Single and paired changes in a nanobody against a halobacterial output domain

The target was the Halobacterial output domain-containing protein from Natronococcus, possibly one domain of it.

Target sequence: MGSEQVIQDVQSYETPTTSVVRAVAELEETDITELEPLYEAIDTNALNVLLDAPGTQIEVTFEYGEYLITVTNGGELTVEECEFTRNPGENPRR

Starting nanobody, numbered sequentially along the chain: QVQLQESGGGLVQPGGSLRLSCAASGTIFDIDLVGWYRQAPGKERELVASIDGRGATIYAESVEGRFTISRDNVKNTLYLQMNSLKPEDTAMYYCRDLLTGSWGQGTQVTVSS

This is the structural model for those sequences.
């Protein structure tokens, strides 16, 4: 099982937060409500505010479940599925 | 830590209307992706409608054209306008923040002649 990447456009008619959960739910083939809550990975209000900023380029990258999410205020959304990006010591928490 | 409180349920005749409200409080969030669910007796909860911070909406096929979801971002309040109510709309209606997973306590809607 290798890394998997999905590149999508953030839809201007919905918030960046909605775009992220919709994209991950589509990859997991499940309902948004069955996903790990996004606010546990990132402050969702802060994400929306940052990516709504005019006039400057902003890119945010964060981990969400087993994915690495990159989203820009230019409308780009990347979802990478990386099984081993979070295994630096085999028993991180016991 | 978001608290959700529904109101506006009640008993109504078929063809009537009700407006449900959901007030959000607690930890400082602007509500983003939120929605209404309902649970009829003996059934599982189902999504009725959702709306996000930019007004993007989704409706269940069974309510499209009759129900309208809306929000007031200043008051952090979610609304569900229910028109042309039918007996099959009878259910406990719940507000949910779809990003945090938080549920309200519910408000009963009963449509009976």
């Amino acid at each position: 099982m290798g890394s998997e990447q999905v590149i999508q456009d953030v839809q201007s008619y919905e918030t960046p937060t909605t775009s992220v959960v919709r994209a991950v739910a589509e990859l997991e083939e499940t309902d948004i409500t069955e996903l790990e809550p996004l606010y546990e990975a990132i402050d969702t209000n802060a994400l929306n505010v940052l990516l709504d900023a005019p006039g400057t380029q902003i890119e945010v990258t964060f981990e969400y479940g087993e994915y690495l999410i990159t989203v820009t205020n230019g409308g780009e959304l990347t979802v990478e599925e990386c099984e081993f990006t979070r295994n630096p010591g085999e028993n991180p928490r016991r | 830590q978001v608290q959700l409180q529904e109101s506006g349920g009640g008993l109504v005749q078929p063809g009537g209307s009700l407006r449900l409200s959901c007030a959000a409080s607690g930890t400082i969030f602007d509500i983003d992706l939120v929605g209404w669910y309902r649970q009829a007796p003996g059934k599982e909860r189902e999504l009725v409608a959702s709306i996000d911070g930019r007004g993007a909406t989704i409706y269940a096929e069974s309510v499209e054209g009759r129900f309208t979801i809306s929000r007031d971002n200043v008051k952090n309040t979610l609304y569900l306008q229910m028109n042309s109510l039918k007996p099959e709309d009878t259910a406990m209606y719940y507000c949910r923040d779809l990003l945090t997973g938080s549920w309200g306590q519910g408000t009963q809607v009963t449509v009976s002649s």

All structures and binding effects described here were predicted by computation, and none was measured.

1. Leu99Ile altered a CDR3 leucine that lay against the target's helical residues Thr17, Val21 and Thr44. The candidate was inferior by the score to the starting design, which remained the template. It could not be placed reliably on the target. Isoleucine is equally hydrophobic but branches nearer the backbone, so shape probably mattered here.

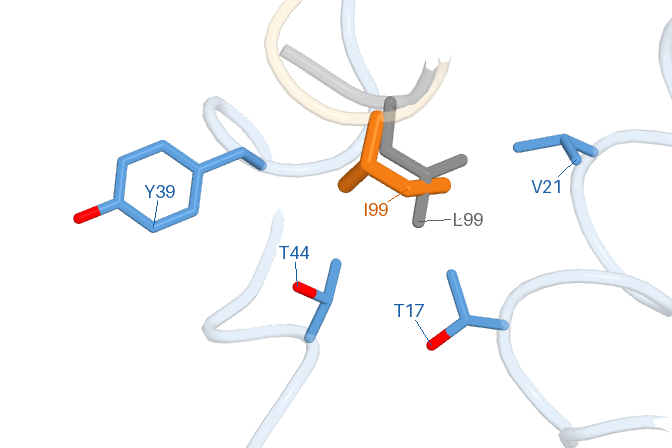
Leu99Ile near target Thr17, Val21, Tyr39 and Thr44, with the old side chain gray, the new one orange and target residues blue. Throughout, dashed lines are the polar contacts of just the one model drawn; the text follows the consensus of the predictions, so the two can differ.

2. Arg54Thr replaced a CDR2 arginine that hydrogen-bonded to the backbone of target Ser12 and Glu14, rested on Glu14 and Thr15, and formed a salt bridge with the target's Asp52. Predicted binding was weaker, and the change was dropped. No dependable pose emerged, plausibly because threonine has neither the reach nor the charge for these interactions.

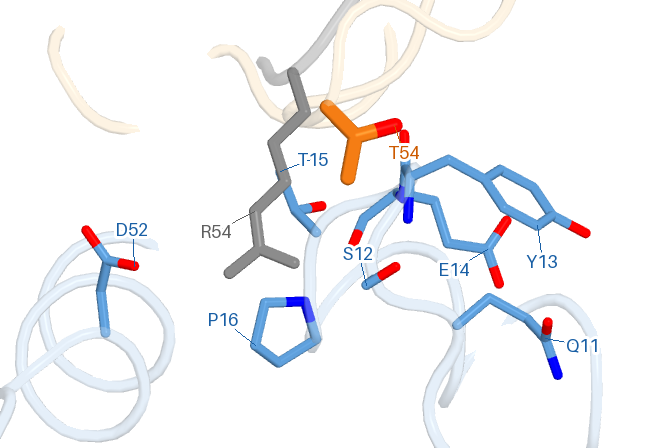
Arg54Thr, laid onto the template's pose, near target Ser12, Glu14, Thr15 and Asp52.

3. Thr100Phe enlarged a CDR3 residue that contacted target Tyr39. The change was predicted to be helpful and entered the template. Phenylalanine kept the same partner, and its ring may have covered more of the tyrosine than threonine could.

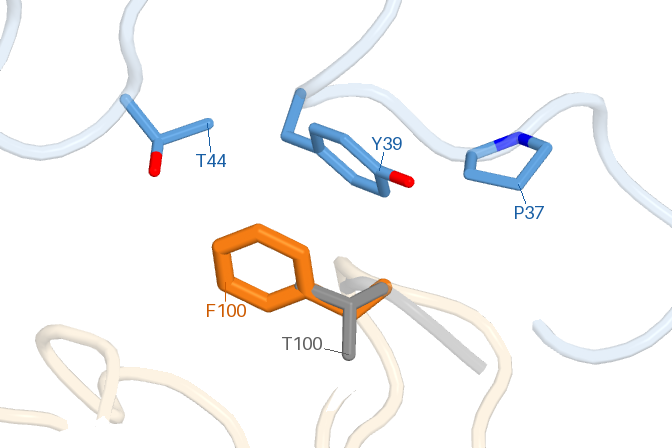
Thr100Phe near target Pro37, Tyr39 and Thr44.

4. Leu33Asp put a charge in place of a CDR1 leucine that sat against target Thr18. This candidate was far inferior by the score and was discarded. Its position on the target was uncertain. A short carboxylate probably lost the nonpolar contact and would have been costly to shield from water.

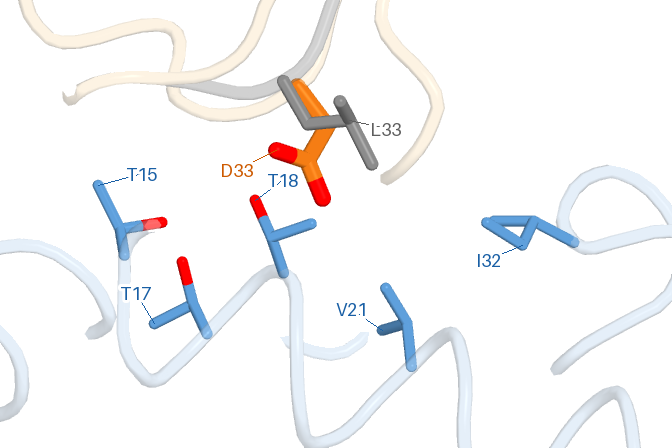
Leu33Asp, laid onto the template's pose, near target Thr18, Val21 and Ile32.

5. Asp32Leu exchanged the adjacent CDR1 aspartate, which hydrogen-bonded to target Thr15, Thr17 and Asn48. Predicted binding became much weaker, so the aspartate stayed. The complex could not be modelled with confidence. Leucine is of similar size, but its side chain cannot accept hydrogen bonds from these hydroxyl and amide groups, which likely explained the loss.

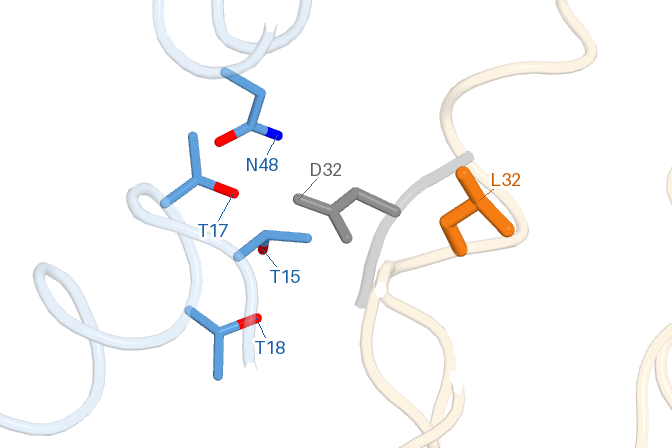
Asp32Leu, laid onto the template's pose, near target Thr15, Thr17 and Asn48.

6. Ile31Leu changed a CDR1 residue with no consistent target contact. The candidate was superior by the score and became the template. Leucine had no steady partner either, so the contacts did not explain the gain.

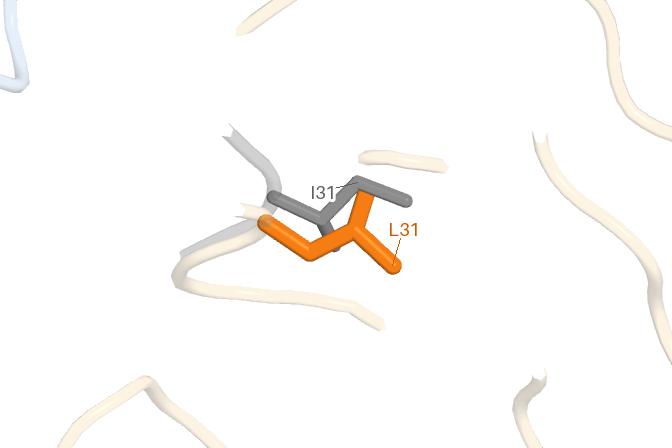
Ile31Leu, with no target residue close enough to be drawn.

7. Arg54Thr was tried again, now alongside Leu31 and Phe100. In this template the arginine made its earlier contacts and also leaned on target Tyr13. The change was predicted to be very harmful and was rejected. Again there was no reliable pose, suggesting that the gains elsewhere could not replace the arginine's hold on the target loop.

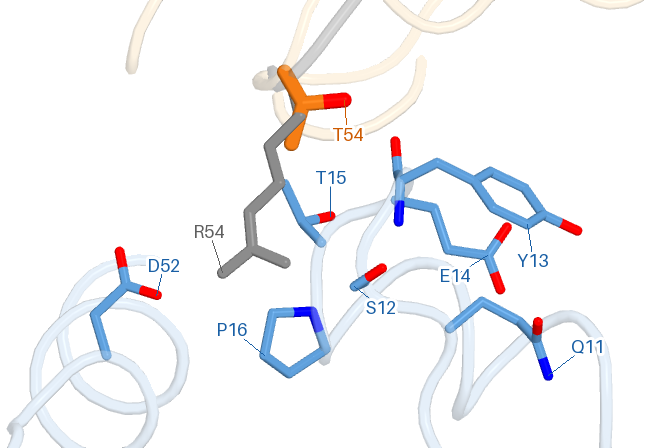
Arg54Thr, laid onto the template's pose, near target Ser12, Tyr13, Glu14, Thr15 and Asp52.

8. Phe100Arg replaced the CDR3 ring resting on target Tyr39. Predicted binding was stronger, and the arginine was carried forward. It still lay against Tyr39, although the binder's framework Tyr37 stopped packing on target Asp31. A guanidinium group can stack favorably on an aromatic ring, and its positive charge may also have suited this acidic target.

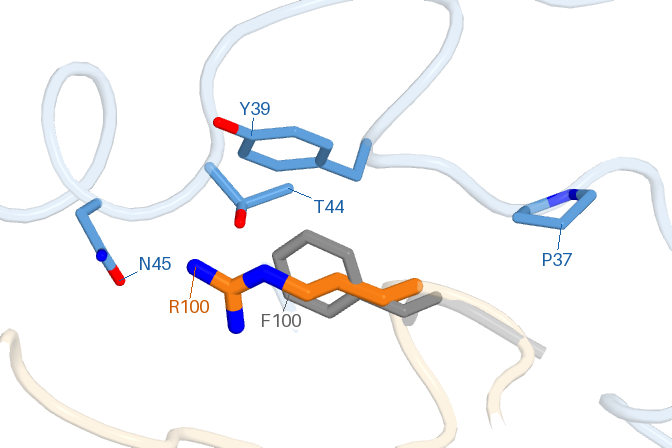
Phe100Arg near target Pro37, Tyr39, Thr44 and Asn45.

9. Asp52Gly removed a binder side chain in CDR2. The aspartate hydrogen-bonded to target Thr18 and the Thr15 backbone, and touched Thr18 and the similarly charged Glu14. By the score the candidate was far inferior, and the template was retained. No convincing arrangement was found. The lost hydrogen bonds, perhaps with added loop flexibility, apparently outweighed any relief of charge repulsion.

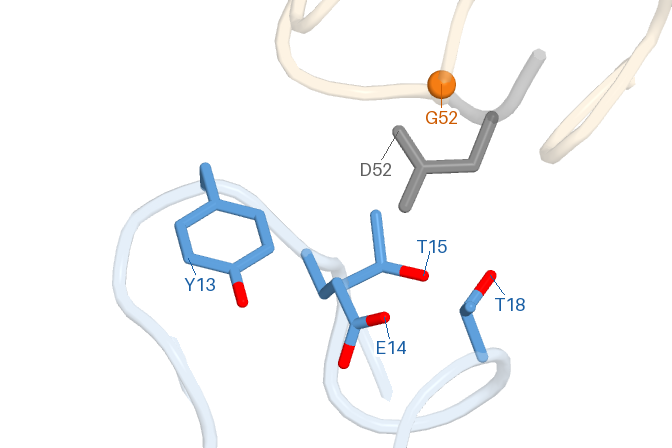
Asp52Gly near target Tyr13, Glu14, Thr15 and Thr18.

10. Arg100Trp put a large aromatic residue in place of the CDR3 arginine on target Tyr39. The change was predicted to be harmful, and arginine was kept. Tryptophan also contacted Tyr39, and binder Tyr37 regained its packing on target Asp31. Since arginine outperformed both aromatic residues, charge or flexibility may have counted for more than ring area.

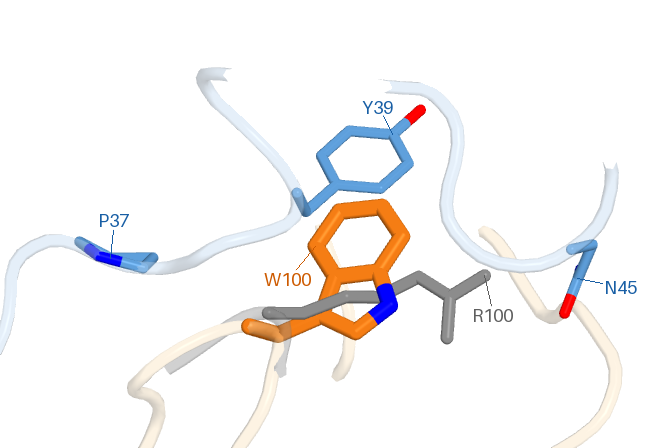
Arg100Trp near target Pro37, Tyr39 and Asn45.

11. Phe29Tyr added a hydroxyl to a CDR1 ring that only grazed target Asn45. The change was predicted to be harmless but offered no clear gain, and it was not adopted. Tyrosine made no lasting target contact, consistent with a position at the edge of the interface.

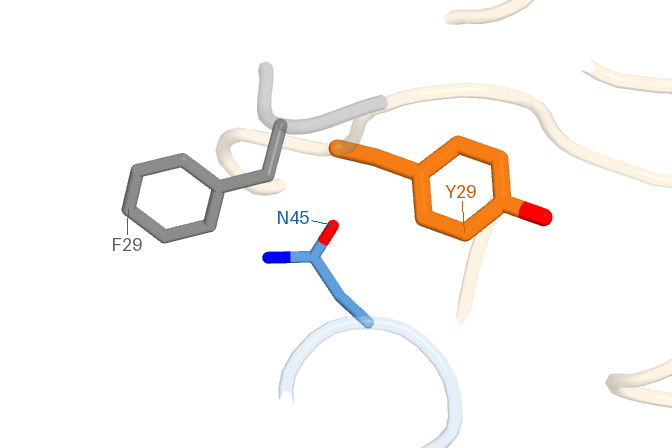
Phe29Tyr near target Asn45.

12. Asp32Tyr and Ala56Ser were made together. The CDR1 aspartate bonded to target Thr15, Thr17 and Asn48, while the CDR2 alanine nestled against target Tyr13 and Glu14. Predicted binding was far weaker, and neither change was kept. The pose was unreliable. Disruption of the aspartate's hydrogen bonds would agree with candidate 5, but the serine's share could not be separated.

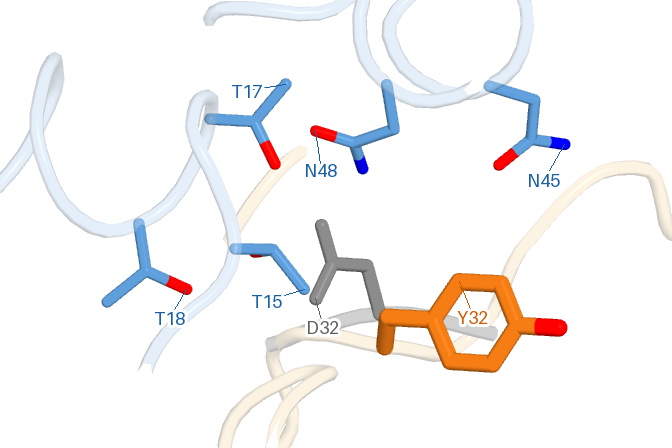
Asp32Tyr, laid onto the template's pose, near target Thr15, Thr17 and Asn48.

13. Asp30Leu and Asp52Gln replaced two binder aspartates. The first, in CDR1, brushed target Asn45, and the second, in CDR2, bonded to target Thr15 and Thr18. The pair was predicted to be strongly harmful and was set aside. The candidate could not be positioned with confidence. Glutamine may have been too long to reproduce the CDR2 hydrogen bonds, though the leucine could also have contributed.

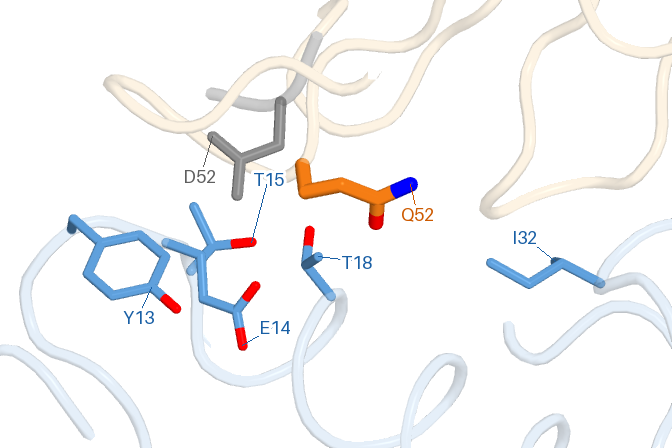
Asp52Gln, laid onto the template's pose, near target Glu14, Thr15 and Thr18.

14. Asp30Ser and Ile58Glu combined changes to the CDR1 aspartate that skimmed target Asn45 and a CDR2 isoleucine with no regular target partner. The candidate was superior by the score, and both changes joined the template. Glu58 formed a salt bridge with Arg22 on a target helix. Ser30 made no steady contact, while binder Phe29 now packed against target Asn45. The new charge pair was a plausible cause, but neither change was tested alone.

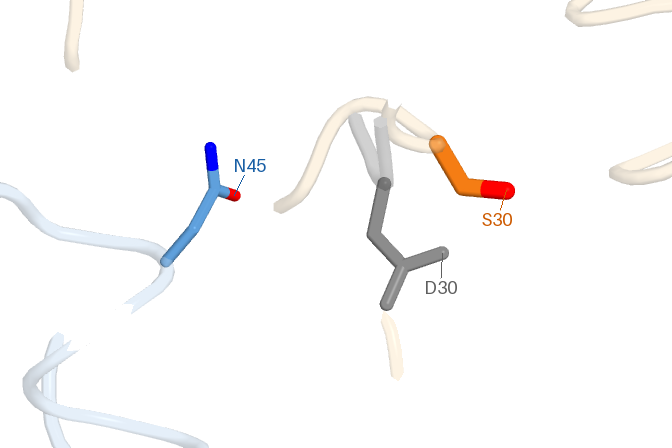
Asp30Ser near target Asn45.

15. Leu33Tyr enlarged the CDR1 residue lying on target Thr18. Predicted binding was about the same, and leucine remained. Tyrosine reached target Val21 and Ile32 as well as Thr18, without evident benefit. Together with candidate 4, this suggested that the site accepted large, mostly nonpolar side chains more readily than a short acidic one.

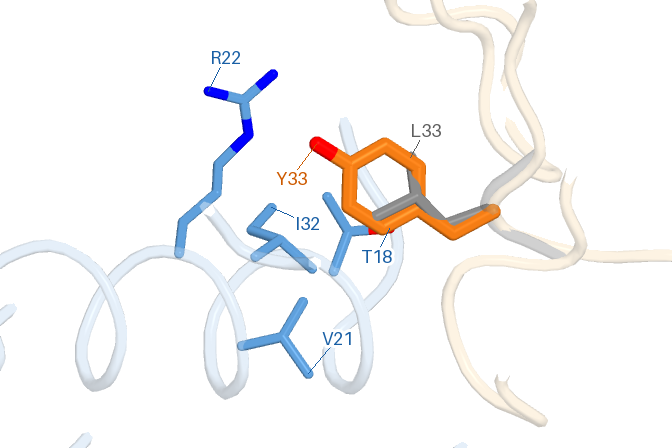
Leu33Tyr near target Thr18, Val21, Arg22 and Ile32.

16. Asp32Trp and Ala56Gly changed the CDR1 aspartate bonded to target Thr15, Thr17 and Asn48 and the CDR2 alanine against target Tyr13 and Glu14. The result was far inferior by the score, and the template stood. Tryptophan made only a glancing contact with target Asn45, while Gly56 formed a backbone hydrogen bond with target Tyr13. Binder Leu31 took over from Phe29 against Asn45, and Arg54 lost its bond to the target's Ser12 backbone. The bulky ring probably disrupted the polar site, although an effect of glycine could not be excluded.

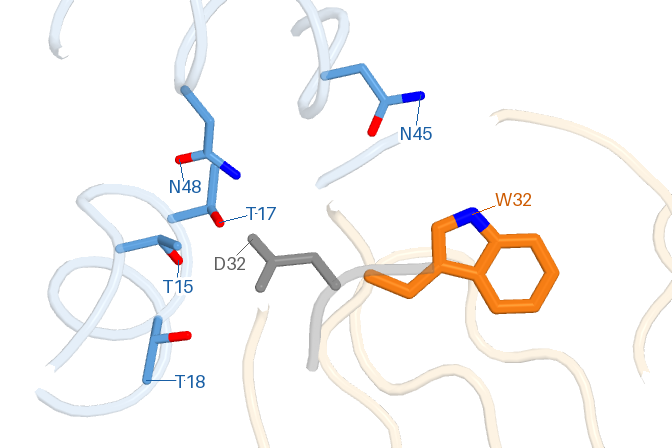
Asp32Trp near target Thr15, Thr17, Asn45 and Asn48.

Candidate 14 was the best overall, differing from the start by Asp30Ser, Ile31Leu, Ile58Glu and Thr100Arg. Its predicted binding was much stronger than the starting design's, and its interface was modelled with moderate confidence.

Final sequence: QVQLQESGGGLVQPGGSLRLSCAASGTIFSLDLVGWYRQAPGKERELVASIDGRGATEYAESVEGRFTISRDNVKNTLYLQMNSLKPEDTAMYYCRDLLRGSWGQGTQVTVSS

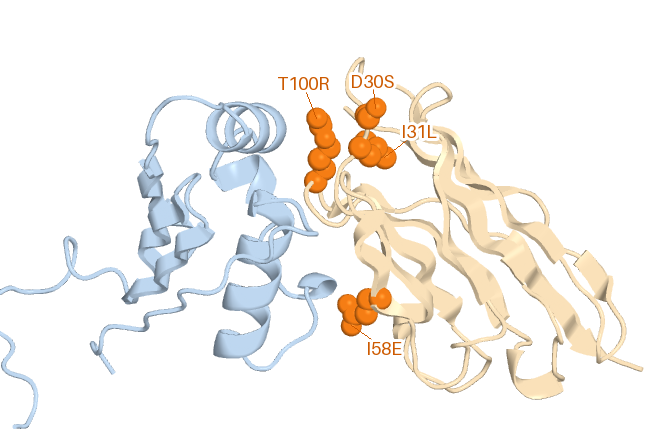
The final complex, with the target pale blue, the binder pale orange and side chains differing from the start as orange spheres.

The predictions favored a binder with a closely fitted polar core. Its Asp32 bonded to target Thr15, Thr17 and Asn48, and its Asp52 to target Thr15 and Thr18. Its Arg54 held the target's Ser12–Thr15 loop and paired with the target's Asp52. Every candidate that replaced one of these three binder residues fared worse.

Around this core, the predictions favored leucine at binder position 99, against target Val21, Leu38 and Thr44, and leucine or tyrosine at position 33, over target Thr18. Arginine was the best residue tried at position 100, against target Tyr39. Leu31 helped for reasons the contacts did not show, and Glu58, opposite target Arg22, was favored in combination with Ser30. The changes to avoid, by these predictions, were hydrophobic or bulky residues at binder position 32, loss of the aspartate at 52, a short neutral residue at 54, aspartate at 33 and isoleucine at 99.